The target is an N-acetyltransferase from Acinetobacter.

Target sequence: MKEKSMEVQHYENDQRGAFIIPENGERLGELTYVWQGEDKFAIDHTWVSPAARGRGVARELLDAAVAYAREKQVKIIPVCSYVATMFQREKSFADVAV

Starting antibody Fv, numbered sequentially along each chain: VH: QVQLQESGPGLVAPSQSLSITCTVSGFSLTSYTVNWVRQPPGKGLEWLGMINAKGNTYYNSALKSRLSISKDNSKSQVFLKMNSLHTDDTARYYCARFNTVAIDYWGQGTTVTVSS VL: DIVLTQSPASLSASVGETVTITCRASGNIHINLAWYQQKQGKSPQLLVYYSFMLADGVPSRFSGSGSGTQYSLKINSLQPDDFGSYYCQHTNYPSTFGGGTKLEIK

In silico complex, binder last:
């Protein structure tokens, strides 16, 4: 069981979405995706504020997106380089990796 | 209810300094970023700068040498100072709340006229 | 700083028409873009954030789209209350606004 360490906000319409982590009235990081049909979405952008480097922000965003994909029973296309690297590095993502 | 209200001098002479106070209510300056935006008569919006919850600031690069933004969290006030005024600085000045994705609340603005 | 180029600068249209306003960014802004409506003599009001999300209370005949450097605001079934000026904004810092589009009813 893992304790939630950061609040993640989720925005989406029927074509695309974003996860963000707010702090101090600004975005500390963001991850964006585009739905590709009903069974998968492509993560095309992951960004972390320079002030937040080394705080695990990109991982928190990825974990939120993966939890969402598992809940929806869909797959993730890892278009952005961070997500592609993490999916190659960690077998624990195999159930959601395209 | 979220509100922002600007208070400024109305008329200022060229070469003098402009000071505007933004008083906020319905939210904490320790949780939100405030932006300053101006609009010359009949023209578009120009972003001036911002101050975030921690007090860090960013400024419009073209105006940076003349601008200073500060705040007093306990008074719920944000301050804009602009030095070395020109007649081109005549505009309506707004303060506005940023909610991490966009400006969601604007003040009604205050008109500043720079004239000899 | 990112430069936003809005087009057209002005536009006349009839009630019931569909109009599209564009905003081109000088570099990739990754859907960090908002749209505002400003009626004569009033403060701006948020219409769209994050390129595609409608703000609360905005009618569904408004829609935003785009990514990368190209963004659009579409207004279907134009109503008399829609005339005014429209601005795009790059919402990361340093922030910038587009030059605006004045929408006039024929």
């Amino acid at each position: 069981m893992k304790e939630k360490s950061m609040e993640v906000q989720h925005y989406e319409n029927d074509q695309r979405g974003a996860f963000i982590i707010p702090e101090n009235g600004e975005r500390l990081g963001e991850l964006t995706y585009v739905w590709q049909g009903e069974d998968k979405f492509a993560i095309d952008h992951t960004w972390v504020s320079p002030a937040a480097r080394g705080r695990g922000v990109a991982r928190e965003l990825l974990d939120a997106a993966v939890a969402y994909a598992r809940e929806k029973q869909v797959k993730i296309i890892p278009v952005c380089s961070y997500v592609a690297t993490m999916f190659q590095r960690e077998k624990s993502f195999a159930d959601v990796a395209v | 209810q979220v509100q922002l209200q600007e208070s400024g001098p109305g008329l200022v002479a060229p070469s003098q300094s402009l000071s505007i106070t933004c008083t906020v209510s319905g939210f904490s300056l320790t949780s939100y970023t405030v932006n300053w935006v101006r609009q010359p008569p009949g023209k578009g919006l120009e972003w001036l700068g911002m101050i975030n919850a921690k007090g860090n600031t960013y400024y419009n690069s073209a105006l940076k040498s003349r601008l200073s933004i500060s705040k007093d969290n306990s008074k719920s006030q944000v301050f804009l100072k602009m030095n070395s005024l020109h007649t081109d600085d005549t505009a309506r000045y707004y303060c506005a709340r940023f909610n991490t994705v966009a400006i969601d609340y604007w003040g009604q603005g205050t008109t500043v006229t720079v004239s000899s | 700083d990112i430069v936003l180029t809005q087009s057209p600068a002005s536009l006349s249209a009839s009630v019931g028409e569909t109009v599209t306003i564009t905003c081109r960014a000088s570099g990739n802004i990754h859907i960090n873009l908002a749209w505002y409506q400003q009626k004569q003599g009033k403060s701006p009001q948020l219409l769209v954030y994050y390129s595609f999300m409608l703000a609360d209370g905005v009618p569904s005949r408004f829609s935003g789209s785009g990514s990368g450097t190209q963004y659009s605001l579409k207004i279907n079934s134009l109503q008399p209350d829609d005339f005014g000026s429209y601005y795009c904004q790059h919402t990361n810092y340093p922030s910038t606004f587009g030059g605006g589009t004045k929408l006039e009813i024929k």

Every structure and effect described here comes from computational prediction, and none was measured.

## Candidate 1: CDR-L1

VL Asn32His, placed in the starting design, was predicted to be unfavorable to binding. The asparagine had hydrogen-bonded to target Arg27 and Glu30. Histidine lay against both but bonded only to Glu30, and VL Thr91 also lost its bond to Arg27. The bulkier ring may have disturbed the polar network around that arginine, at least in this background. The starting design remained the incumbent, the best so far.

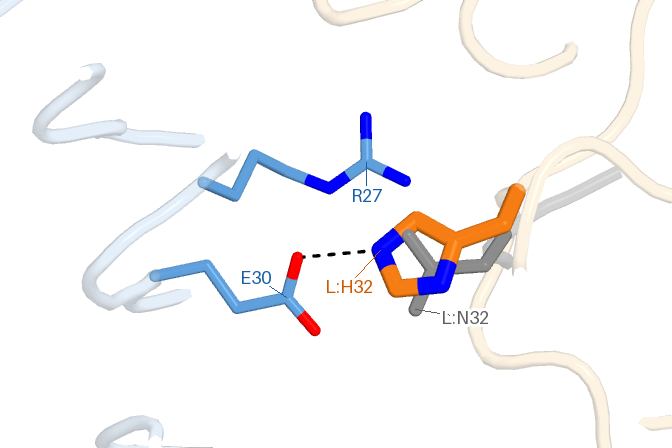
VL Asn32His beside target Arg27 and Glu30, with the old side chain in gray, the new one in orange and target residues in blue. Dashes in these pictures mark polar contacts in a single prediction; only those that persist from model to model count as bonds in the text.

## Candidate 2: CDR-L2

Predicted binding fell after VL Tyr50Gln, and the mutation was dropped. Tyrosine had covered target Ala18 and Ile20 while hydrogen-bonding to Glu30. Glutamine kept the Ile20 contact and bonded to Arg27 instead. That was probably poor compensation for a ring that could both cover a nonpolar patch of strand and present a hydroxyl to an acid.

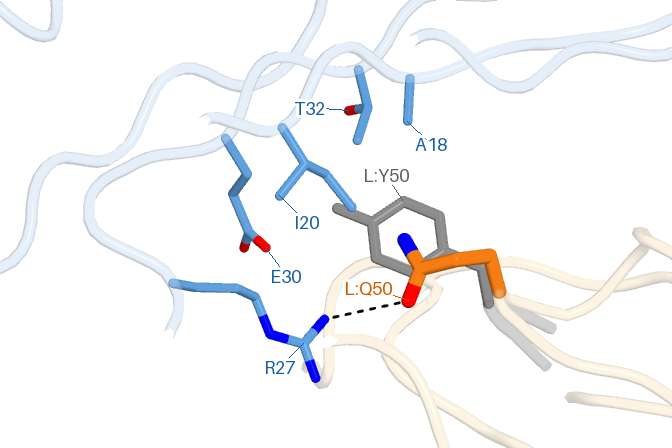
VL Tyr50Gln with target Ala18, Ile20, Arg27, Glu30 and Thr32.

## Candidate 3: CDR-H2 and CDR-L3

Introduced together, VH Ala53Ile + VL Tyr93Arg impaired modelled binding. Isoleucine still touched target Asn24 but lacked the backbone hydrogen bond that alanine had made to it. Arginine kept tyrosine's contact with target Glu26 and added a salt bridge. Even with that attractive charge pairing the candidate lost to the incumbent, though neither mutation can be blamed individually.

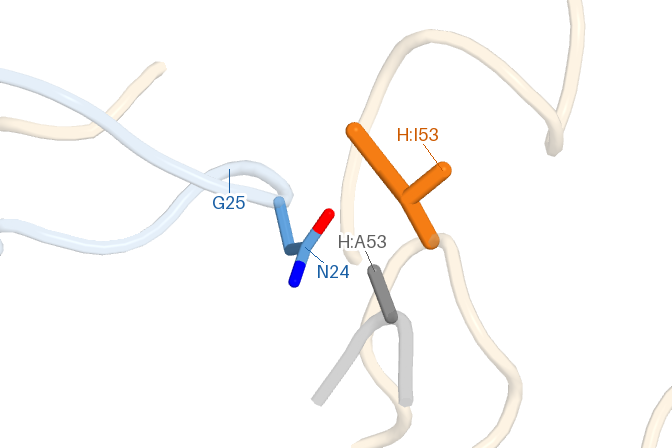
VH Ala53Ile near target Asn24 and Gly25.

## Candidate 4: CDR-H3 and CDR-L1

VH Thr100Ala + VL Asn32Asp left predicted affinity essentially unaltered, so the incumbent stayed. Alanine preserved threonine's contacts with target Pro22, Gly25, Glu26 and Arg27, and added a backbone hydrogen bond to Gly25. Aspartate replaced asparagine's hydrogen bonds with a salt bridge to Arg27, but also sat close to the negatively charged target Glu30. Attraction and repulsion may have offset each other.

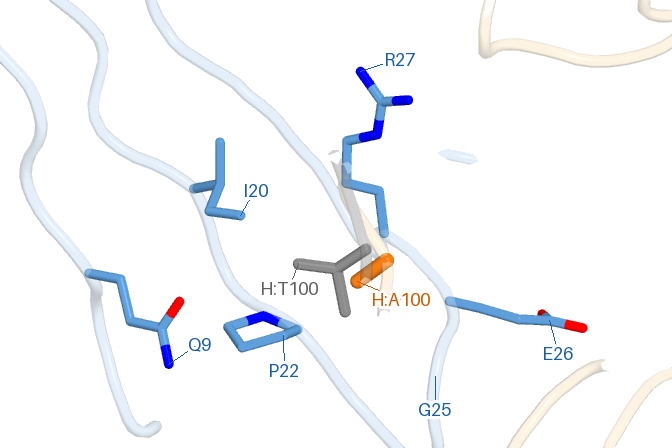
VH Thr100Ala with target Gln9, Ile20, Pro22, Gly25, Glu26 and Arg27.

## Candidate 5: CDR-H3

With VH Phe98Gln, the modelled association was disfavored relative to the incumbent. Phenylalanine had only grazed target Gly25 and Arg27, and glutamine grazed just Gly25. Nearby, VH Thr33, Ala53 and Lys54 lost interactions with the target's Asn24–Gly25 loop. The direct contacts explain little, but the ring may have helped support the binder's own loops. Phenylalanine stayed.

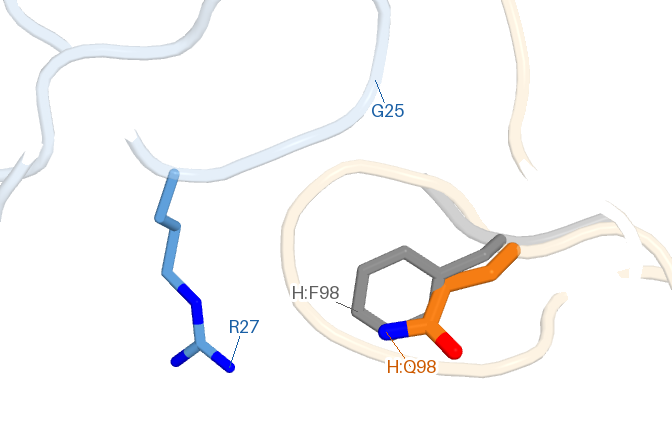
VH Phe98Gln near target Gly25 and Arg27.

## Candidate 6: CDR-L1 and CDR-L2

The VL Ile31Leu + VL Met53Glu variant underperformed the incumbent in predicted binding and was set aside. Leucine kept isoleucine's contact with target Thr32 and also reached Arg16. Methionine had rested against target Tyr11 and Glu12; glutamate still met Tyr11 and hydrogen-bonded to the Glu12 backbone. Putting an acid beside an acidic target residue could have been costly, but the pair does not isolate that effect.

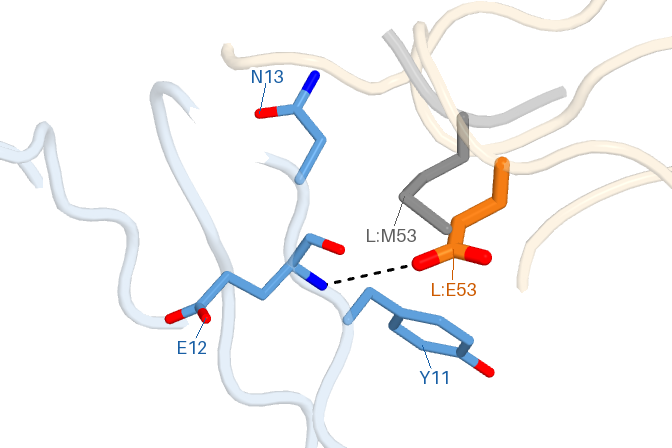
VL Met53Glu with target Tyr11, Glu12 and Asn13.

## Candidate 7: CDR-H1 and CDR-H2

VH Thr33Gly + VH Lys54Asp seemed inconsequential for predicted binding, and neither was kept. Glycine gave up threonine's hydrogen bond to the target Gly25 backbone. Aspartate retained lysine's contact with target Asn24 and added a hydrogen bond, while VH Asn52 and Tyr58 gained bonds to target Glu26. Either these gains balanced the loss, or the threonine bond had been worth little.

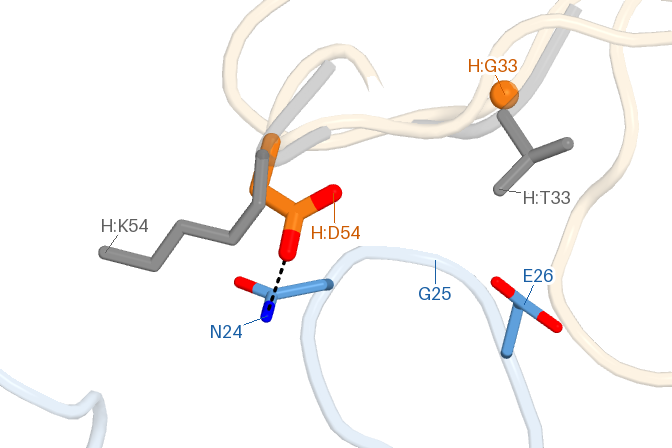
VH Thr33Gly + VH Lys54Asp beside target Asn24, Gly25 and Glu26.

## Candidate 8: CDR-H2 and CDR-H3

Computed binding was reduced after VH Lys54Glu + VH Phe98Ile. Glutamate lost lysine's contact with target Asn24 and came near the like charge of target Glu23. Isoleucine only brushed Gly25, and VH Val101 lost touch with target Tyr11. Repulsion is a plausible cause, but so is removal of the phenylalanine, whose replacement had already hurt in candidate 5. The incumbent held.

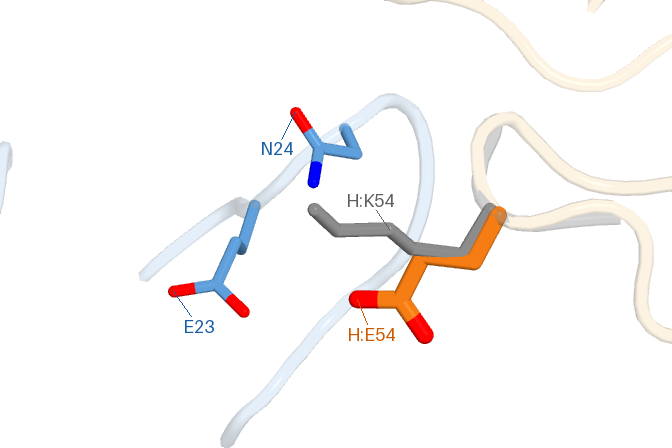
VH Lys54Glu near target Glu23 and Asn24.

## Candidate 9: CDR-L1 and CDR-L3

In this binder, VL His30Ser + VL Asn92Gln was predicted to weaken binding, so both were discarded. Serine kept histidine's contact and hydrogen bond with target His45 and added a bond to Glu30. Glutamine, a methylene longer than asparagine, lost the hydrogen bond to target Arg27 and only skimmed the surface. That loss is a reasonable suspect, although the mutations were not separated.

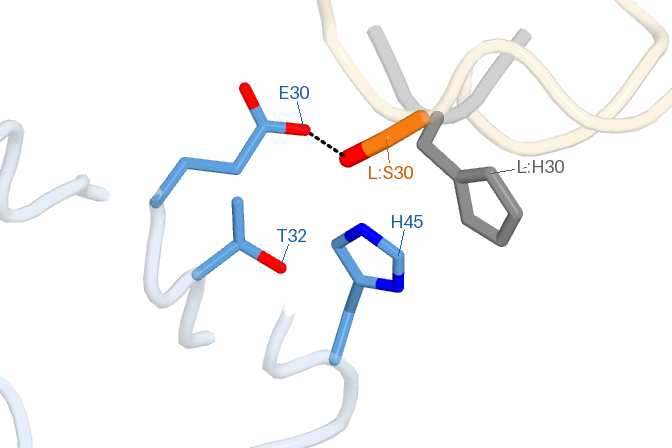
VL His30Ser with target Glu30, Thr32 and His45.

## Candidate 10: CDR-H3

VH Asn99Asp improved predicted affinity and became the incumbent. Asparagine had made no steady contact, and aspartate only just reached target Gly25, so the benefit was probably indirect. VH Thr100 gained a backbone hydrogen bond to Gly25, VH Asn52 bonded to target Glu26, and VL Phe52 reached target Tyr11. Meanwhile, VH Thr33 and Ala53 lost their hydrogen bonds to the Asn24–Gly25 loop. Similar shifts had appeared in unsuccessful candidates, so the contacts do not fully explain the gain.

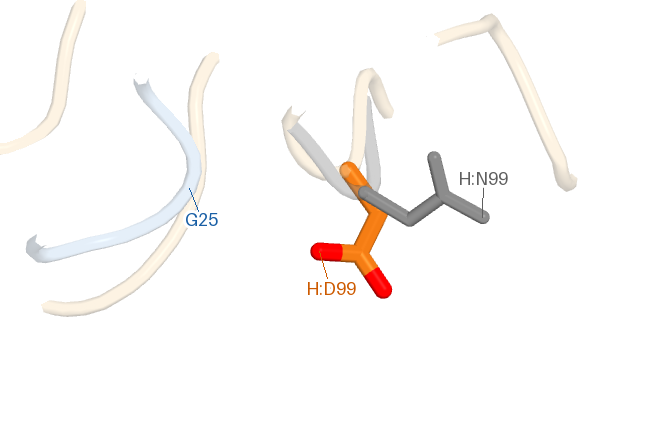
VH Asn99Asp near target Gly25.

## Candidate 11: CDR-H1

For the binder carrying VH Ser31Asn, predicted association was on par with the new incumbent. Both residues made the same backbone-to-backbone hydrogen bond with target Gly25. Such a bond does not use the side chain, which probably explains why the swap mattered so little. Serine was retained.

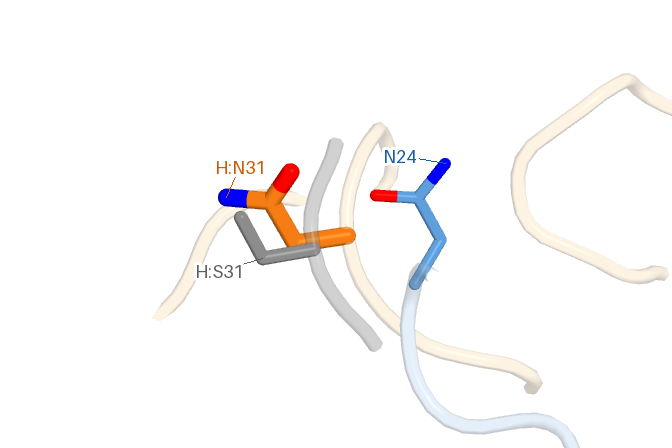
VH Ser31Asn near target Asn24.

## Candidate 12: CDR-H2 and CDR-L1

The VH Ala53Asn + VL His30Leu variant fell far below the incumbent in modelled binding and was rejected. Asparagine touched target Asn24, as alanine had. Leucine lay against target His45 and Trp47 but could not reproduce histidine's hydrogen bond to His45. VH Ser31 and Thr100 also lost their backbone bonds to target Gly25. Polar anchoring thus suffered on both chains, and either mutation could have driven the decline.

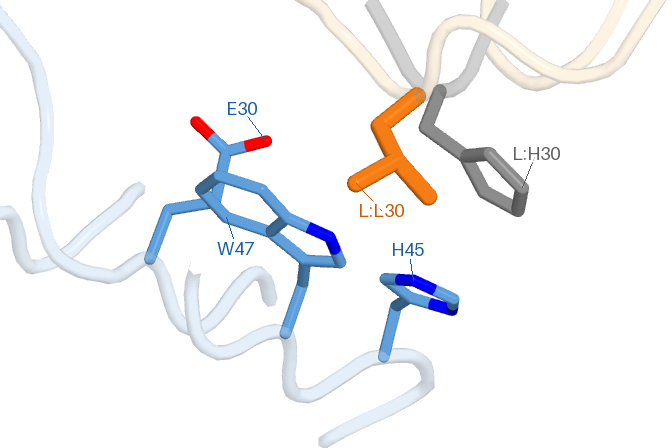
VL His30Leu with target Glu30, His45 and Trp47.

## Candidate 13: CDR-H3 and CDR-L2

VH Asp99Gly + VL Phe52Trp appeared strongly unfavorable to predicted binding, and the incumbent stood. The complex could not be modelled reliably, leaving no new contacts to interpret. The pair removed the recently gained aspartate and enlarged a ring that had spanned target Tyr11, Glu12, Asn13, Arg16 and Gly17. Glycine may have loosened CDR-H3, tryptophan may have fitted poorly, or both.

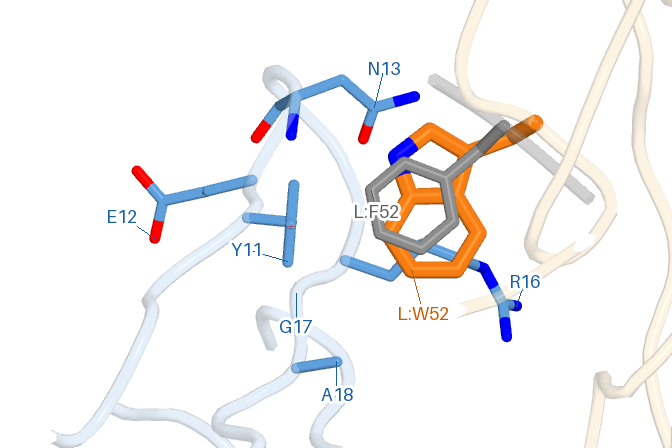
VL Phe52Trp with target Tyr11, Glu12, Asn13, Arg16, Gly17 and Ala18.

## Candidate 14: CDR-H1

Predicted binding rose after VH Thr33Val, which joined VH Asn99Asp in the incumbent. Threonine had by now lost its hydrogen bond and made only glancing contact with target Gly25 and Glu26. Valine, nearly the same shape with a methyl in place of the hydroxyl, settled against Glu26. Exchanging an idle polar group for nonpolar contact plausibly helped, and fits the earlier hint from glycine that the hydroxyl was dispensable.

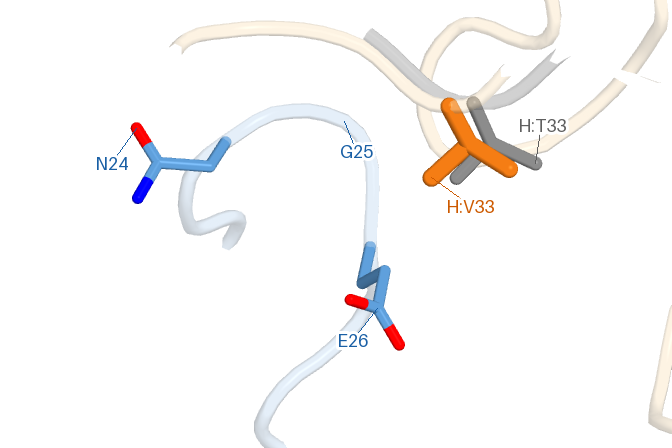
VH Thr33Val beside target Asn24, Gly25 and Glu26.

## Candidate 15: CDR-H2

Introduced alone, VH Lys54Asp had no appreciable effect on computed binding and was not adopted. In this incumbent, neither lysine nor aspartate made steady contact with the target, and the Asn24 bond seen in candidate 7 did not appear. The position was probably too far out for a charge reversal to register.

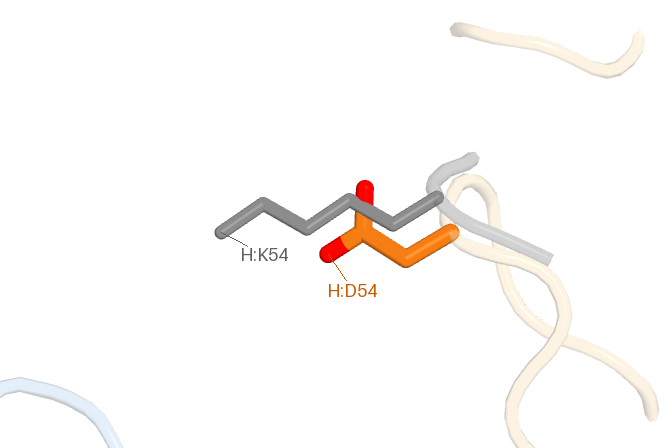
VH Lys54Asp, with no target residue close enough to be drawn.

## Candidate 16: CDR-L1

VL Asn32His, tried again in the current incumbent, left predicted affinity about the same. As before, histidine touched target Arg27 and Glu30 but kept only the Glu30 hydrogen bond. VL His30 lost its bond to target His45, and VL Ile31 its contact with Thr32. The contacts do not explain why the penalty of candidate 1 disappeared, and the effect seems to depend on background. Asparagine stayed.

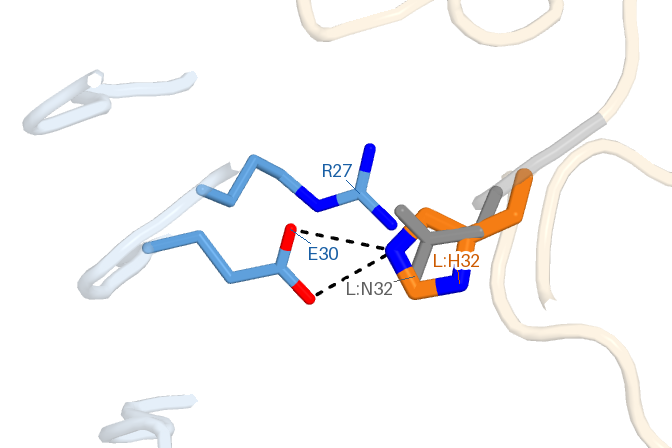
VL Asn32His beside target Arg27 and Glu30.

## Candidate 17: CDR-L2

With VL Phe52Trp alone, the predicted association was weaker than the incumbent's. Tryptophan kept phenylalanine's contacts with target Asn13, Arg16 and Gly17 but lost Tyr11 and Glu12. The larger ring covered less of the site, suggesting a poorer fit in shape. It may therefore have contributed to the steeper fall in candidate 13. Phenylalanine was retained.

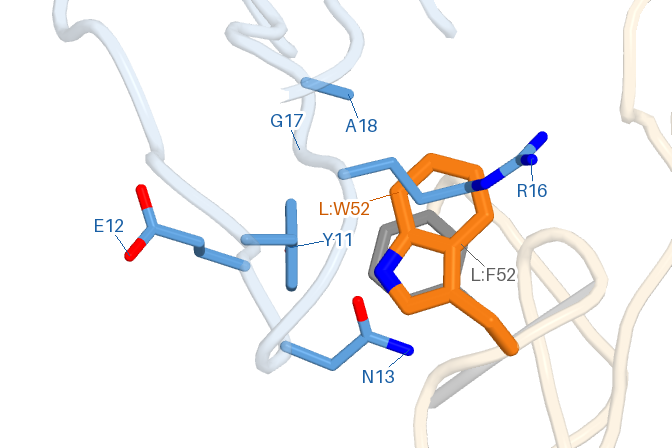
VL Phe52Trp with target Tyr11, Glu12, Asn13, Arg16, Gly17 and Ala18.

## Candidate 18: CDR-L1 and CDR-L3

The VL Ile31Leu + VL Asn92Asp variant outperformed the incumbent in predicted binding and replaced it. Leucine again added target Arg16 to the existing Thr32 contact. Aspartate turned asparagine's hydrogen bond with target Arg27 into a salt bridge, without the close approach to Glu30 seen for aspartate at VL 32. VL Tyr50 gained contact with target Tyr11, while VH Thr100 lost its backbone bond to Arg27. The salt bridge is an appealing explanation, but neither mutation was tested alone.

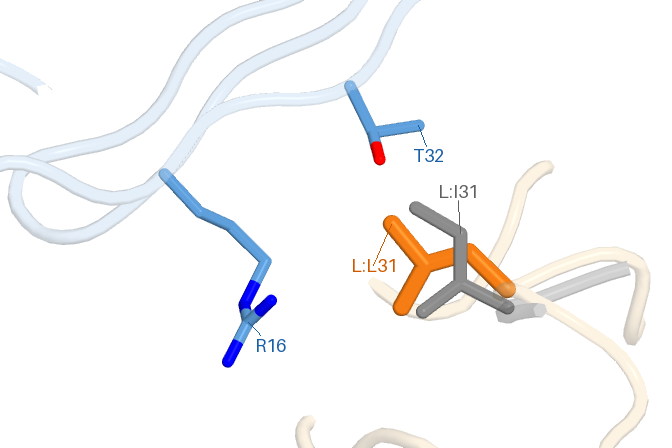
VL Ile31Leu between target Arg16 and Thr32.

## What this target wants

The best design carried VH Thr33Val + VH Asn99Asp + VL Ile31Leu + VL Asn92Asp. Its interface was modelled with confidence, and its predicted binding was far better than that of the starting design.

Final sequence: VH: QVQLQESGPGLVAPSQSLSITCTVSGFSLTSYVVNWVRQPPGKGLEWLGMINAKGNTYYNSALKSRLSISKDNSKSQVFLKMNSLHTDDTARYYCARFDTVAIDYWGQGTTVTVSS VL: DIVLTQSPASLSASVGETVTITCRASGNIHLNLAWYQQKQGKSPQLLVYYSFMLADGVPSRFSGSGSGTQYSLKINSLQPDDFGSYYCQHTDYPSTFGGGTKLEIK

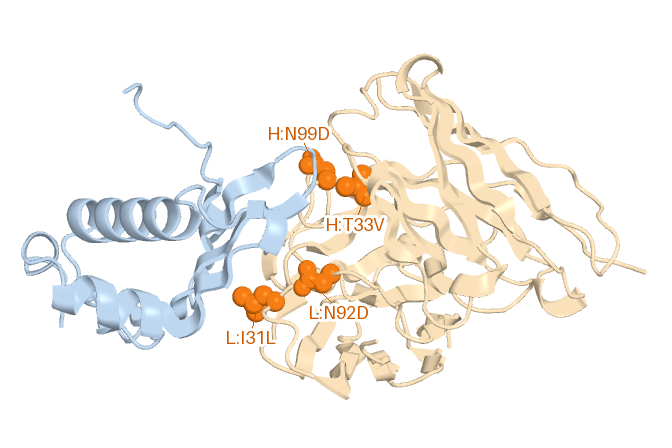
The whole final complex, with the target in pale blue, the binder in pale orange and the side chains that differ from the start as orange spheres.

Along the target's strands, the predictions favor well-fitted aromatics. VL Tyr50 covered target Tyr11, Ala18, Ile20 and Thr32 while bonding to Glu30, and VL Phe52 spanned Tyr11 through Asn13, plus Arg16 and Gly17. VL Tyr49 and Met53 also leaned on Tyr11, with VL Leu31 against Arg16 and Thr32 and VL His30 against His45. At target Arg27, they favor short polar partners: asparagine at VL 32 and aspartate at VL 92, the latter supported only in combination with VL Leu31.

Around target Asn24, Gly25 and Glu26, the predictions favor backbone hydrogen bonds from VH 31 and 100, a small nonpolar valine at VH 33, and VH Asn52 bonding to Glu26. Phenylalanine at VH 98 and aspartate at VH 99 are preferred despite scant direct contact, whereas VH 31 and 54 tolerated side-chain changes.

The clearest things to avoid are glutamine at VL 50 or VH 98 and tryptophan at VL 52. Paired mutations add weaker warnings against enlarging VH Ala53, replacing VL His30, lengthening VL 92, and placing acids close to target Glu12, Glu23 or Glu30.